A flat protein face rich in aromatic rings poses an awkward chemical problem: a binder must shield those rings from water with little pocket to grip, while accommodating the polar groups around them. The target here, a cold shock domain-containing protein from the Terrabacteria group, presented such a face on its β-strands. These binding labels, like the structures behind them, were computed, with no affinity measurements to support them.

Target sequence: MTEIYTGTVKWFNTTMGYGFIVRDDGGGDVYVRFNAIIGDEEQRALLAEQRVEFQLTVGENGPEAHEVRGIE

Starting minibinder, 78 residues: SLREEFLKQLREIEKSPRSTQLKKVAEFHHDYLEEMGPSEEDKEEMESLMRELVDAIDDNDEDEIRERFDDIFDLLLQ

Here is the predicted structure of the unmutated complex.
């Protein structure tokens, strides 16, 4: 079963390749690394305030986003 | 002072469980760049230290983690 979440990019540091997404459902902020971003043609990066959808898993460092893609 | 607030935050991150440290370090680095207004030289040094700290946390290398936190404390105290 795959659950899709939506949210807004809080910030993303393109040099370090990490950032955070604010969840629409009110959960805690979700960590995202560049290799979790879909779209080879778009240079795996996100922009602050970008709207995204993603899958959520709990890893060693808590909730982390996967299969992240822009939706607006 | 702003520097004192960052030193306090860094100490809290150092004491945090390893499972939470990576995201807290990422947030700390972001806030440092946004709020402290460091010189380009200090930005580059902090970036280098953050890469090493992130790698050490990923590897769970306790000695390296401790040393990298010490280096970041030293940078903030300069």
């Amino acid at each position: 079963m795959t659950e899709i979440y939506t949210g807004t990019v809080k910030w993303f540091n393109t040099t370090m390749g990490y950032g955070f997404i604010v969840r629409d459902d009110g959960g805690g902020d979700v960590y995202v690394r560049f290799n979790a971003i879909i779209g080879d043609e778009e240079q795996r990066a996100l922009l602050a305030e970008q709207r995204v959808e993603f899958q959520l898993t709990v890893g060693e460092n808590g909730p982390e986003a996967h299969e992240v893609r822009g939706i607006e | 002072s702003l520097r004192e607030e960052f030193l306090k935050q860094l100490r809290e991150i150092e004491k945090s469980p390893r499972s939470t440290q990576l995201k807290k370090v990422a947030e700390f680095h972001h806030d440092y760049l946004e709020e402290m207004g460091p010189s380009e030289e200090d930005k580059e040094e902090m970036e280098s230290l953050m890469r090493e700290l992130v790698d050490a946390i990923d590897d769970n290398d306790e000695d390296e983690i401790r040393e990298r936190f010490d280096d970041i404390f030293d940078l903030l105290l300069q």

The binder's helix 2 lay across the target's aromatic W11, Y18, F20 and Y31, while helix 3 reached the target's T15, M16 and R33. Every change was made in the binder and judged against the current lead, initially this starting design.

Trial 1 made R18→N + R51→N. R18 had grazed target N61, while R51 had hydrogen-bonded to the backbone of target T15 and rested on M16. The pair was predicted to diminish binding greatly, and no reliable complex emerged. Asparagine may have been too short to replace R51, although the changes were not tested separately.

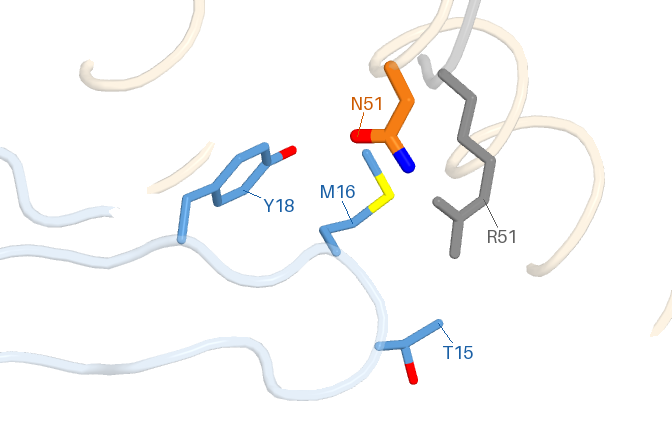
R51→N laid onto the earlier pose near target T15, M16 and Y18, with the old side chain gray, the new one orange and target residues blue. Only one of the repeated predictions is pictured each time, with dashes for its possible hydrogen bonds; only those that persist from model to model count as bonds in the text.

Trial 2 combined A26→K + R51→D, replacing a methyl group that touched target Y18 and the arginine beside target T15 and M16. The variant was a far poorer predicted binder, with no dependable placement. Either a charge among the rings or the loss of arginine's reach could have been responsible.

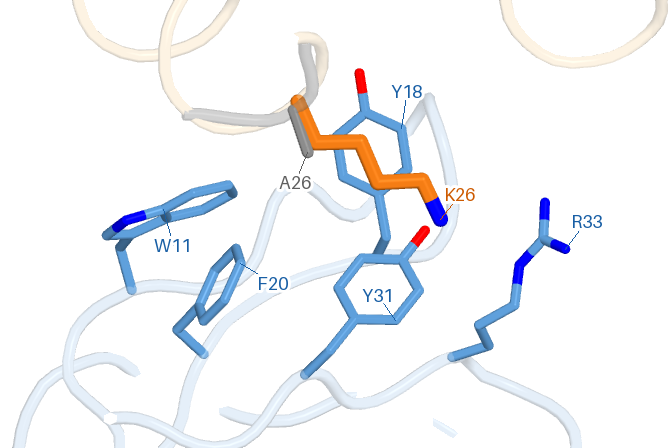
A26→K laid onto the earlier pose among target W11, Y18, F20 and Y31.

In trial 3, A26→W put a large ring where alanine had met target Y18. Predicted binding was essentially unchanged, and alanine stayed. Tryptophan reached target M16, Y18 and F20, so there was apparently room for it, but wider contact brought no advantage.

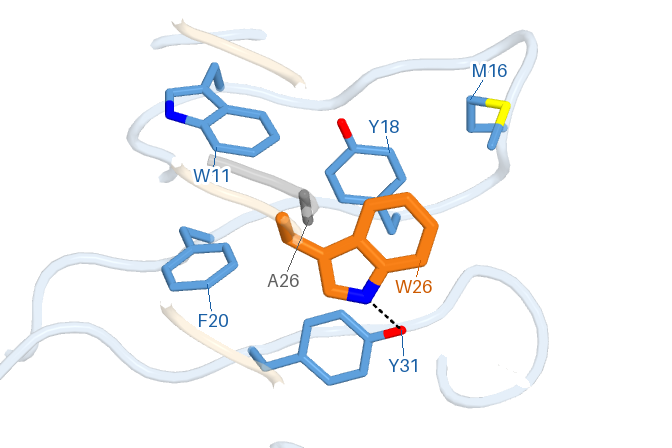
A26→W with target M16, Y18 and F20.

Trial 4 paired S19→G + E27→Q. S19 had skimmed the target's E60–G62 loop, and E27 had lain against target F20, near the like charge of D29. This was predicted to improve binding, and the variant became the current lead. G19 only brushed target N61, as Q27 did W11 and F20. Binder T20 settled against target N61, while binder L22 left target Y31. Relief of charge repulsion was a plausible cause, but glycine might also have helped.

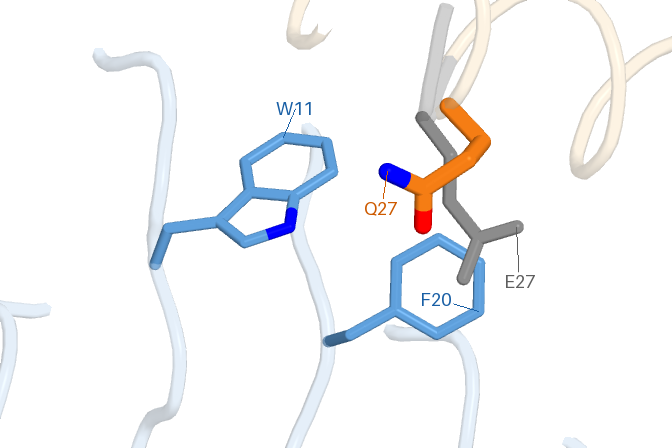
E27→Q beside target W11 and F20.

Trial 5 tested A26→L, again at the alanine facing target Y18. A large drop in binding was predicted. Leucine touched target Y18 and Y31, but binder K23 lost its contact with Y31 and its hydrogen bond to the target's N61 backbone. The branched side chain may have forced a less favorable seating of the helix.

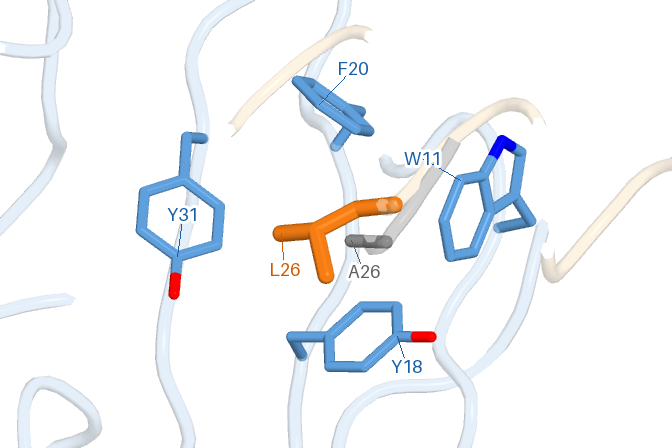
A26→L with target Y18, F20 and Y31.

Trial 6 introduced A26→M + N60→H, changing the contact with target Y18 and a loop residue that had no steady partner. Together they were predicted to impair binding. M26 spread over target Y18, F20 and Y31, and H60 hydrogen-bonded to target E60. Binder K23 again lost its hold on target Y31 and N61, which perhaps outweighed those additions.

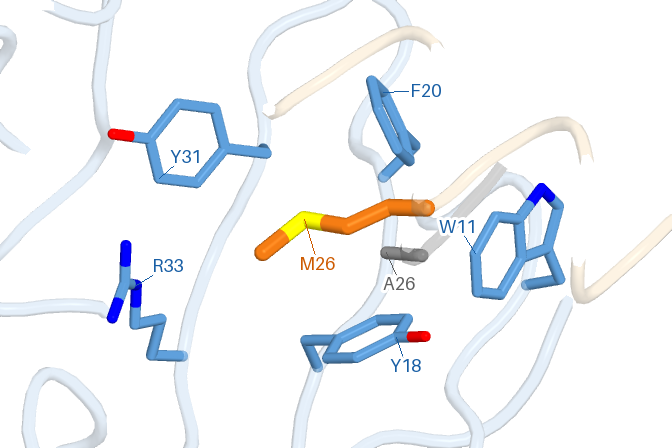
A26→M with target Y18, F20 and Y31.

Trial 7 brought Q27→I + E47→H. Q27 had lightly touched target W11 and F20, and E47 had rested on target T15. The result was a poorer predicted binder. I27 lay against target F20, H47 shifted to M16, and binder R51 regained its hydrogen bond to the T15 backbone. These contacts did not explain the decline.

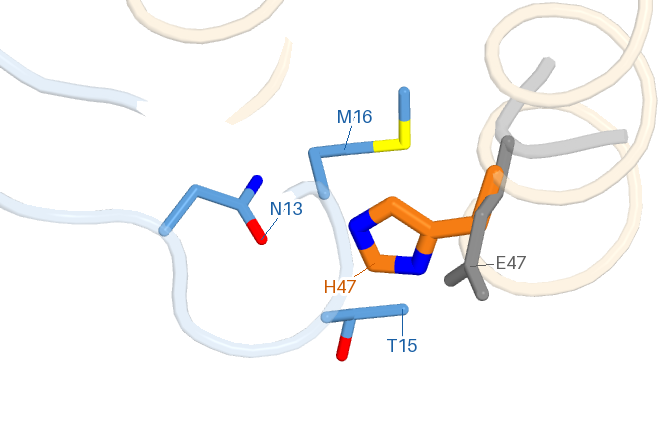
E47→H near target N13, T15 and M16.

In trial 8, A26→V enlarged the side chain over target Y18 only modestly. It was predicted to diminish binding. Valine touched target W11, Y18, F20 and Y31, but binder K23 lost its hydrogen bond to target N61, and binder E47 left target T15. Branching next to the backbone, which also suits helices poorly, may have cost more than the new contacts returned.

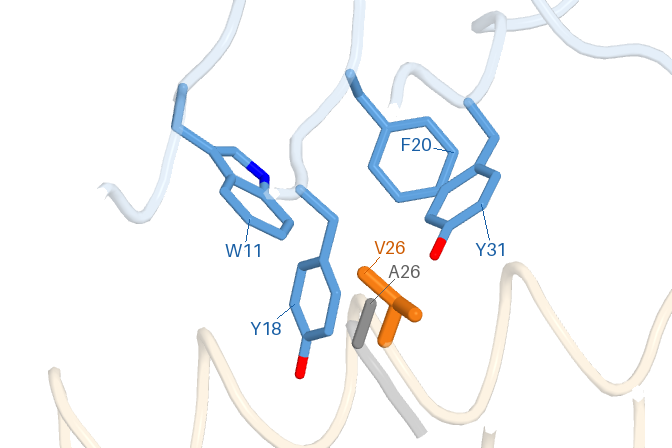
A26→V among target W11, Y18, F20 and Y31.

Trial 9 made A26→G + L33→M, removing the methyl on target Y18 and replacing a leucine that grazed target N13. Predicted binding fell sharply, and the complex could not be modelled with confidence. Glycine could have both left a gap and loosened the helix, though L33→M could not be excluded.

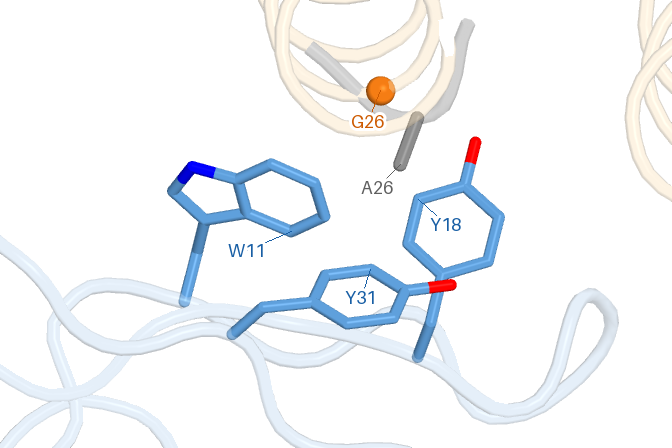
A26→G with target W11, Y18 and Y31.

Trial 10 tried E47→K + R51→L. In the current lead, E47 rested on target T15, and R51 lightly touched T15 and M16. The pair was predicted to impair binding severely, leaving no trustworthy pose. Charge reversal or loss of the arginine might each have disturbed this edge of the interface.

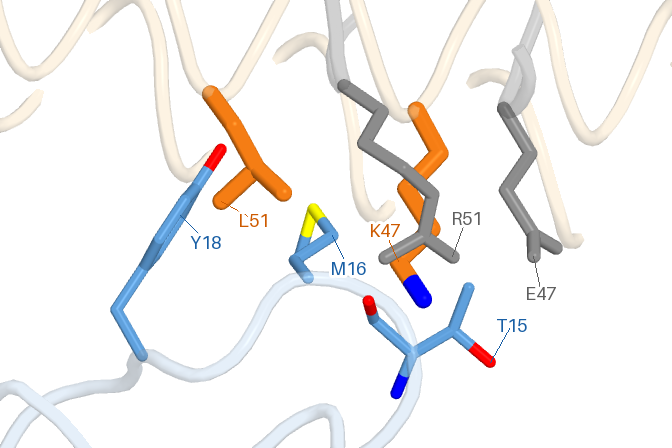
E47→K + R51→L near target T15, M16 and Y18.

Trial 11 applied A26→K alone, opposite target Y18. This was a much poorer predicted binder, again without a credible placement. Lysine here was thus sufficient for a large loss, probably because its charged tip would have to shed water among the rings.

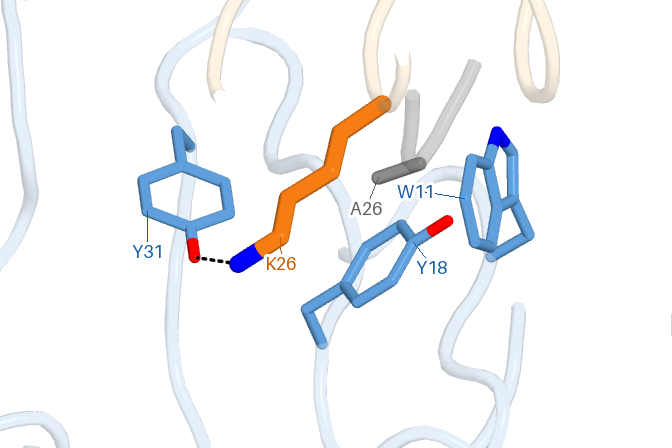
A26→K with target W11, Y18 and Y31.

Trial 12 joined K23→M + A26→M. K23 had lain on target Y31 and hydrogen-bonded to the N61 backbone, while A26 had touched target Y18. The combination was predicted to boost binding and became the current lead. M23 covered target F20, Y31 and P63, and M26 covered Y18, F20 and Y31. Binder L22 engaged target Y31 and N61, while binder T20 left N61. The flexible, unbranched methionines probably formed a continuous nonpolar surface. Since A26→M had also appeared in the poorer variant of trial 6, its value may have depended on its partner change.

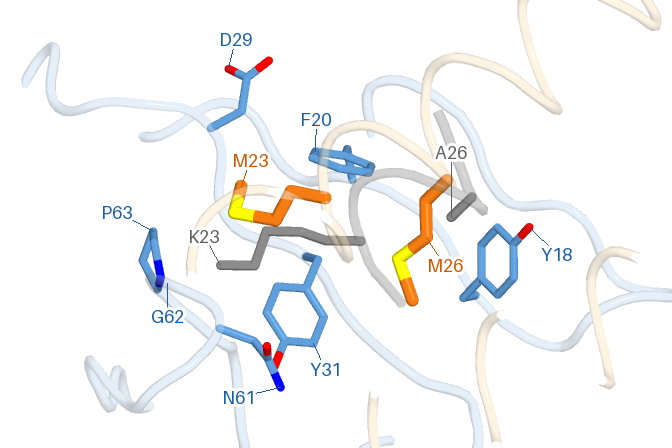
K23→M + A26→M with target Y18, F20, Y31 and P63.

Trial 13 made V54→I, at a helix 3 valine that only just reached target Y18 and R33. This better predicted binder took over as the current lead. Isoleucine sat firmly against target Y18, suggesting that one extra carbon closed a small gap.

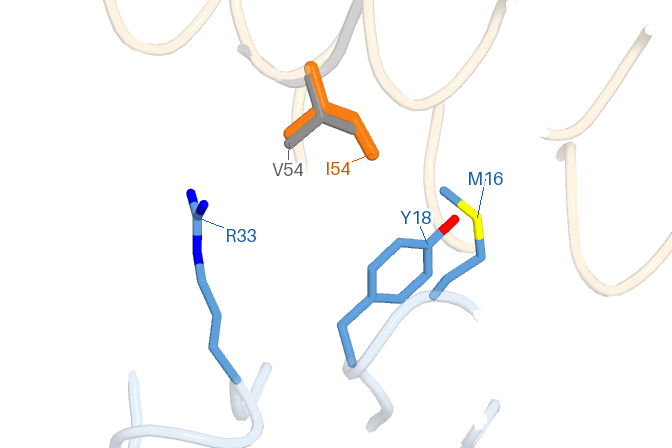
V54→I near target M16, Y18 and R33.

Trial 14 combined M26→I + I57→K. M26 had spanned target Y18, F20 and Y31, whereas I57 had grazed target N61. Binding was predicted to diminish greatly. I26 added target W11, and K57 formed a salt bridge with target E64, but binder L22, M23 and H29 lost target Y31, P63 and M16, respectively. The new charge pair apparently could not offset the disturbed packing.

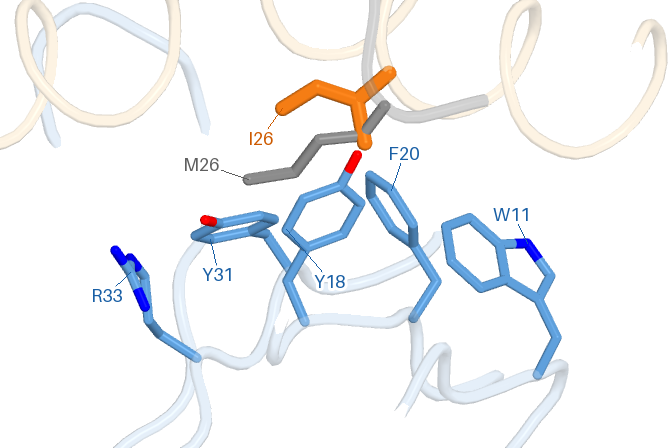
M26→I among target W11, Y18, F20 and Y31.

Trial 15, E47→D, shortened the acid resting on target T15 and M16. It made no appreciable difference to predicted binding, so glutamate was retained. D47 kept only target M16, while binder Q27 gained a hydrogen bond to target K10 and contact with F20. The acid's exact length seemed to matter little.

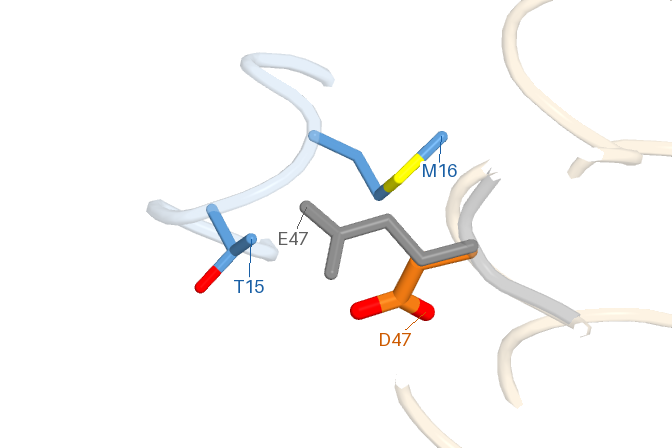
E47→D beside target T15 and M16.

Trial 16 isolated M26→I, replacing the methionine over target Y18, F20 and Y31. By itself, this was predicted to impair binding heavily. Isoleucine reached target W11, Y18 and F20 but not Y31, and binder E47 lost target M16. As with leucine and valine, a branched shape seemed ill suited to this position.

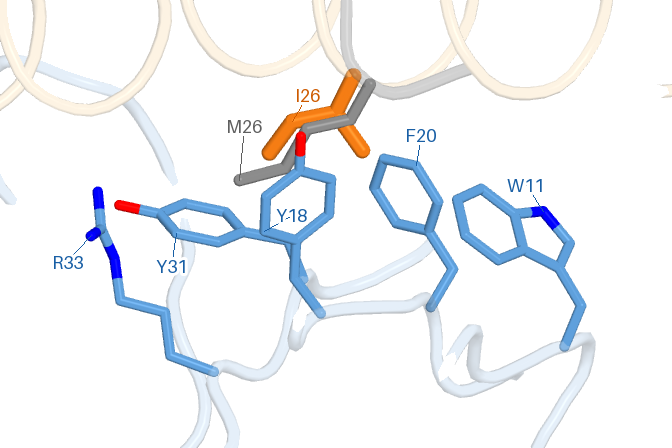
M26→I with target W11, Y18, F20 and Y31.

Trial 17 made E47→L + I57→M, at residues that had rested on target T15 and M16 and grazed target N61, respectively. The variant was a far poorer predicted binder. Both replacements kept those contacts, although binder R51 left target M16. Losing the acid may have mattered, but the contacts offered no clear explanation.

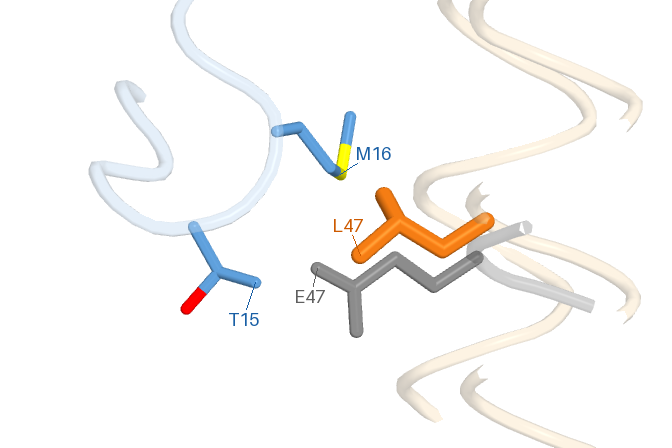
E47→L beside target T15 and M16.

The best design overall came from trial 13 and carried S19→G + K23→M + A26→M + E27→Q + V54→I. It was a far better predicted binder than the start, with a confidently modelled interface.

Final sequence: SLREEFLKQLREIEKSPRGTQLMKVMQFHHDYLEEMGPSEEDKEEMESLMRELIDAIDDNDEDEIRERFDDIFDLLLQ

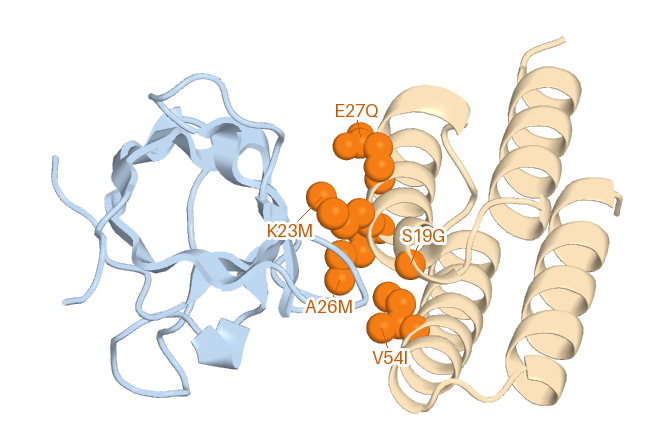
The final complex, with the target pale blue, the binder pale orange and side chains that differ from the start as orange spheres.

The predictions favored a nonpolar center, with binder L22, M23 and M26 covering target Y18, F20, Y31 and P63, and I54 meeting Y18 from helix 3. Position 26 was shape-sensitive: methionine did well when paired with M23, alanine and tryptophan were tolerated, and lysine and the branched leucine, valine and isoleucine were disfavored. Glutamine at 27, together with glycine at 19, was preferred to the original pair, which had placed an acid near target D29.

Around this center, the model retained binder H29 hydrogen-bonded to target Y18, H30 against target W11, and D58 paired with target R33, though none was varied. The predictions also favored keeping an acid at 47 and arginine at 51 beside target T15 and M16, with the caveat that their unfavorable replacements always came with a second change. Above all, they favored side chains shaped to lie on the aromatic face, since touching more of it was no guarantee of better predicted binding.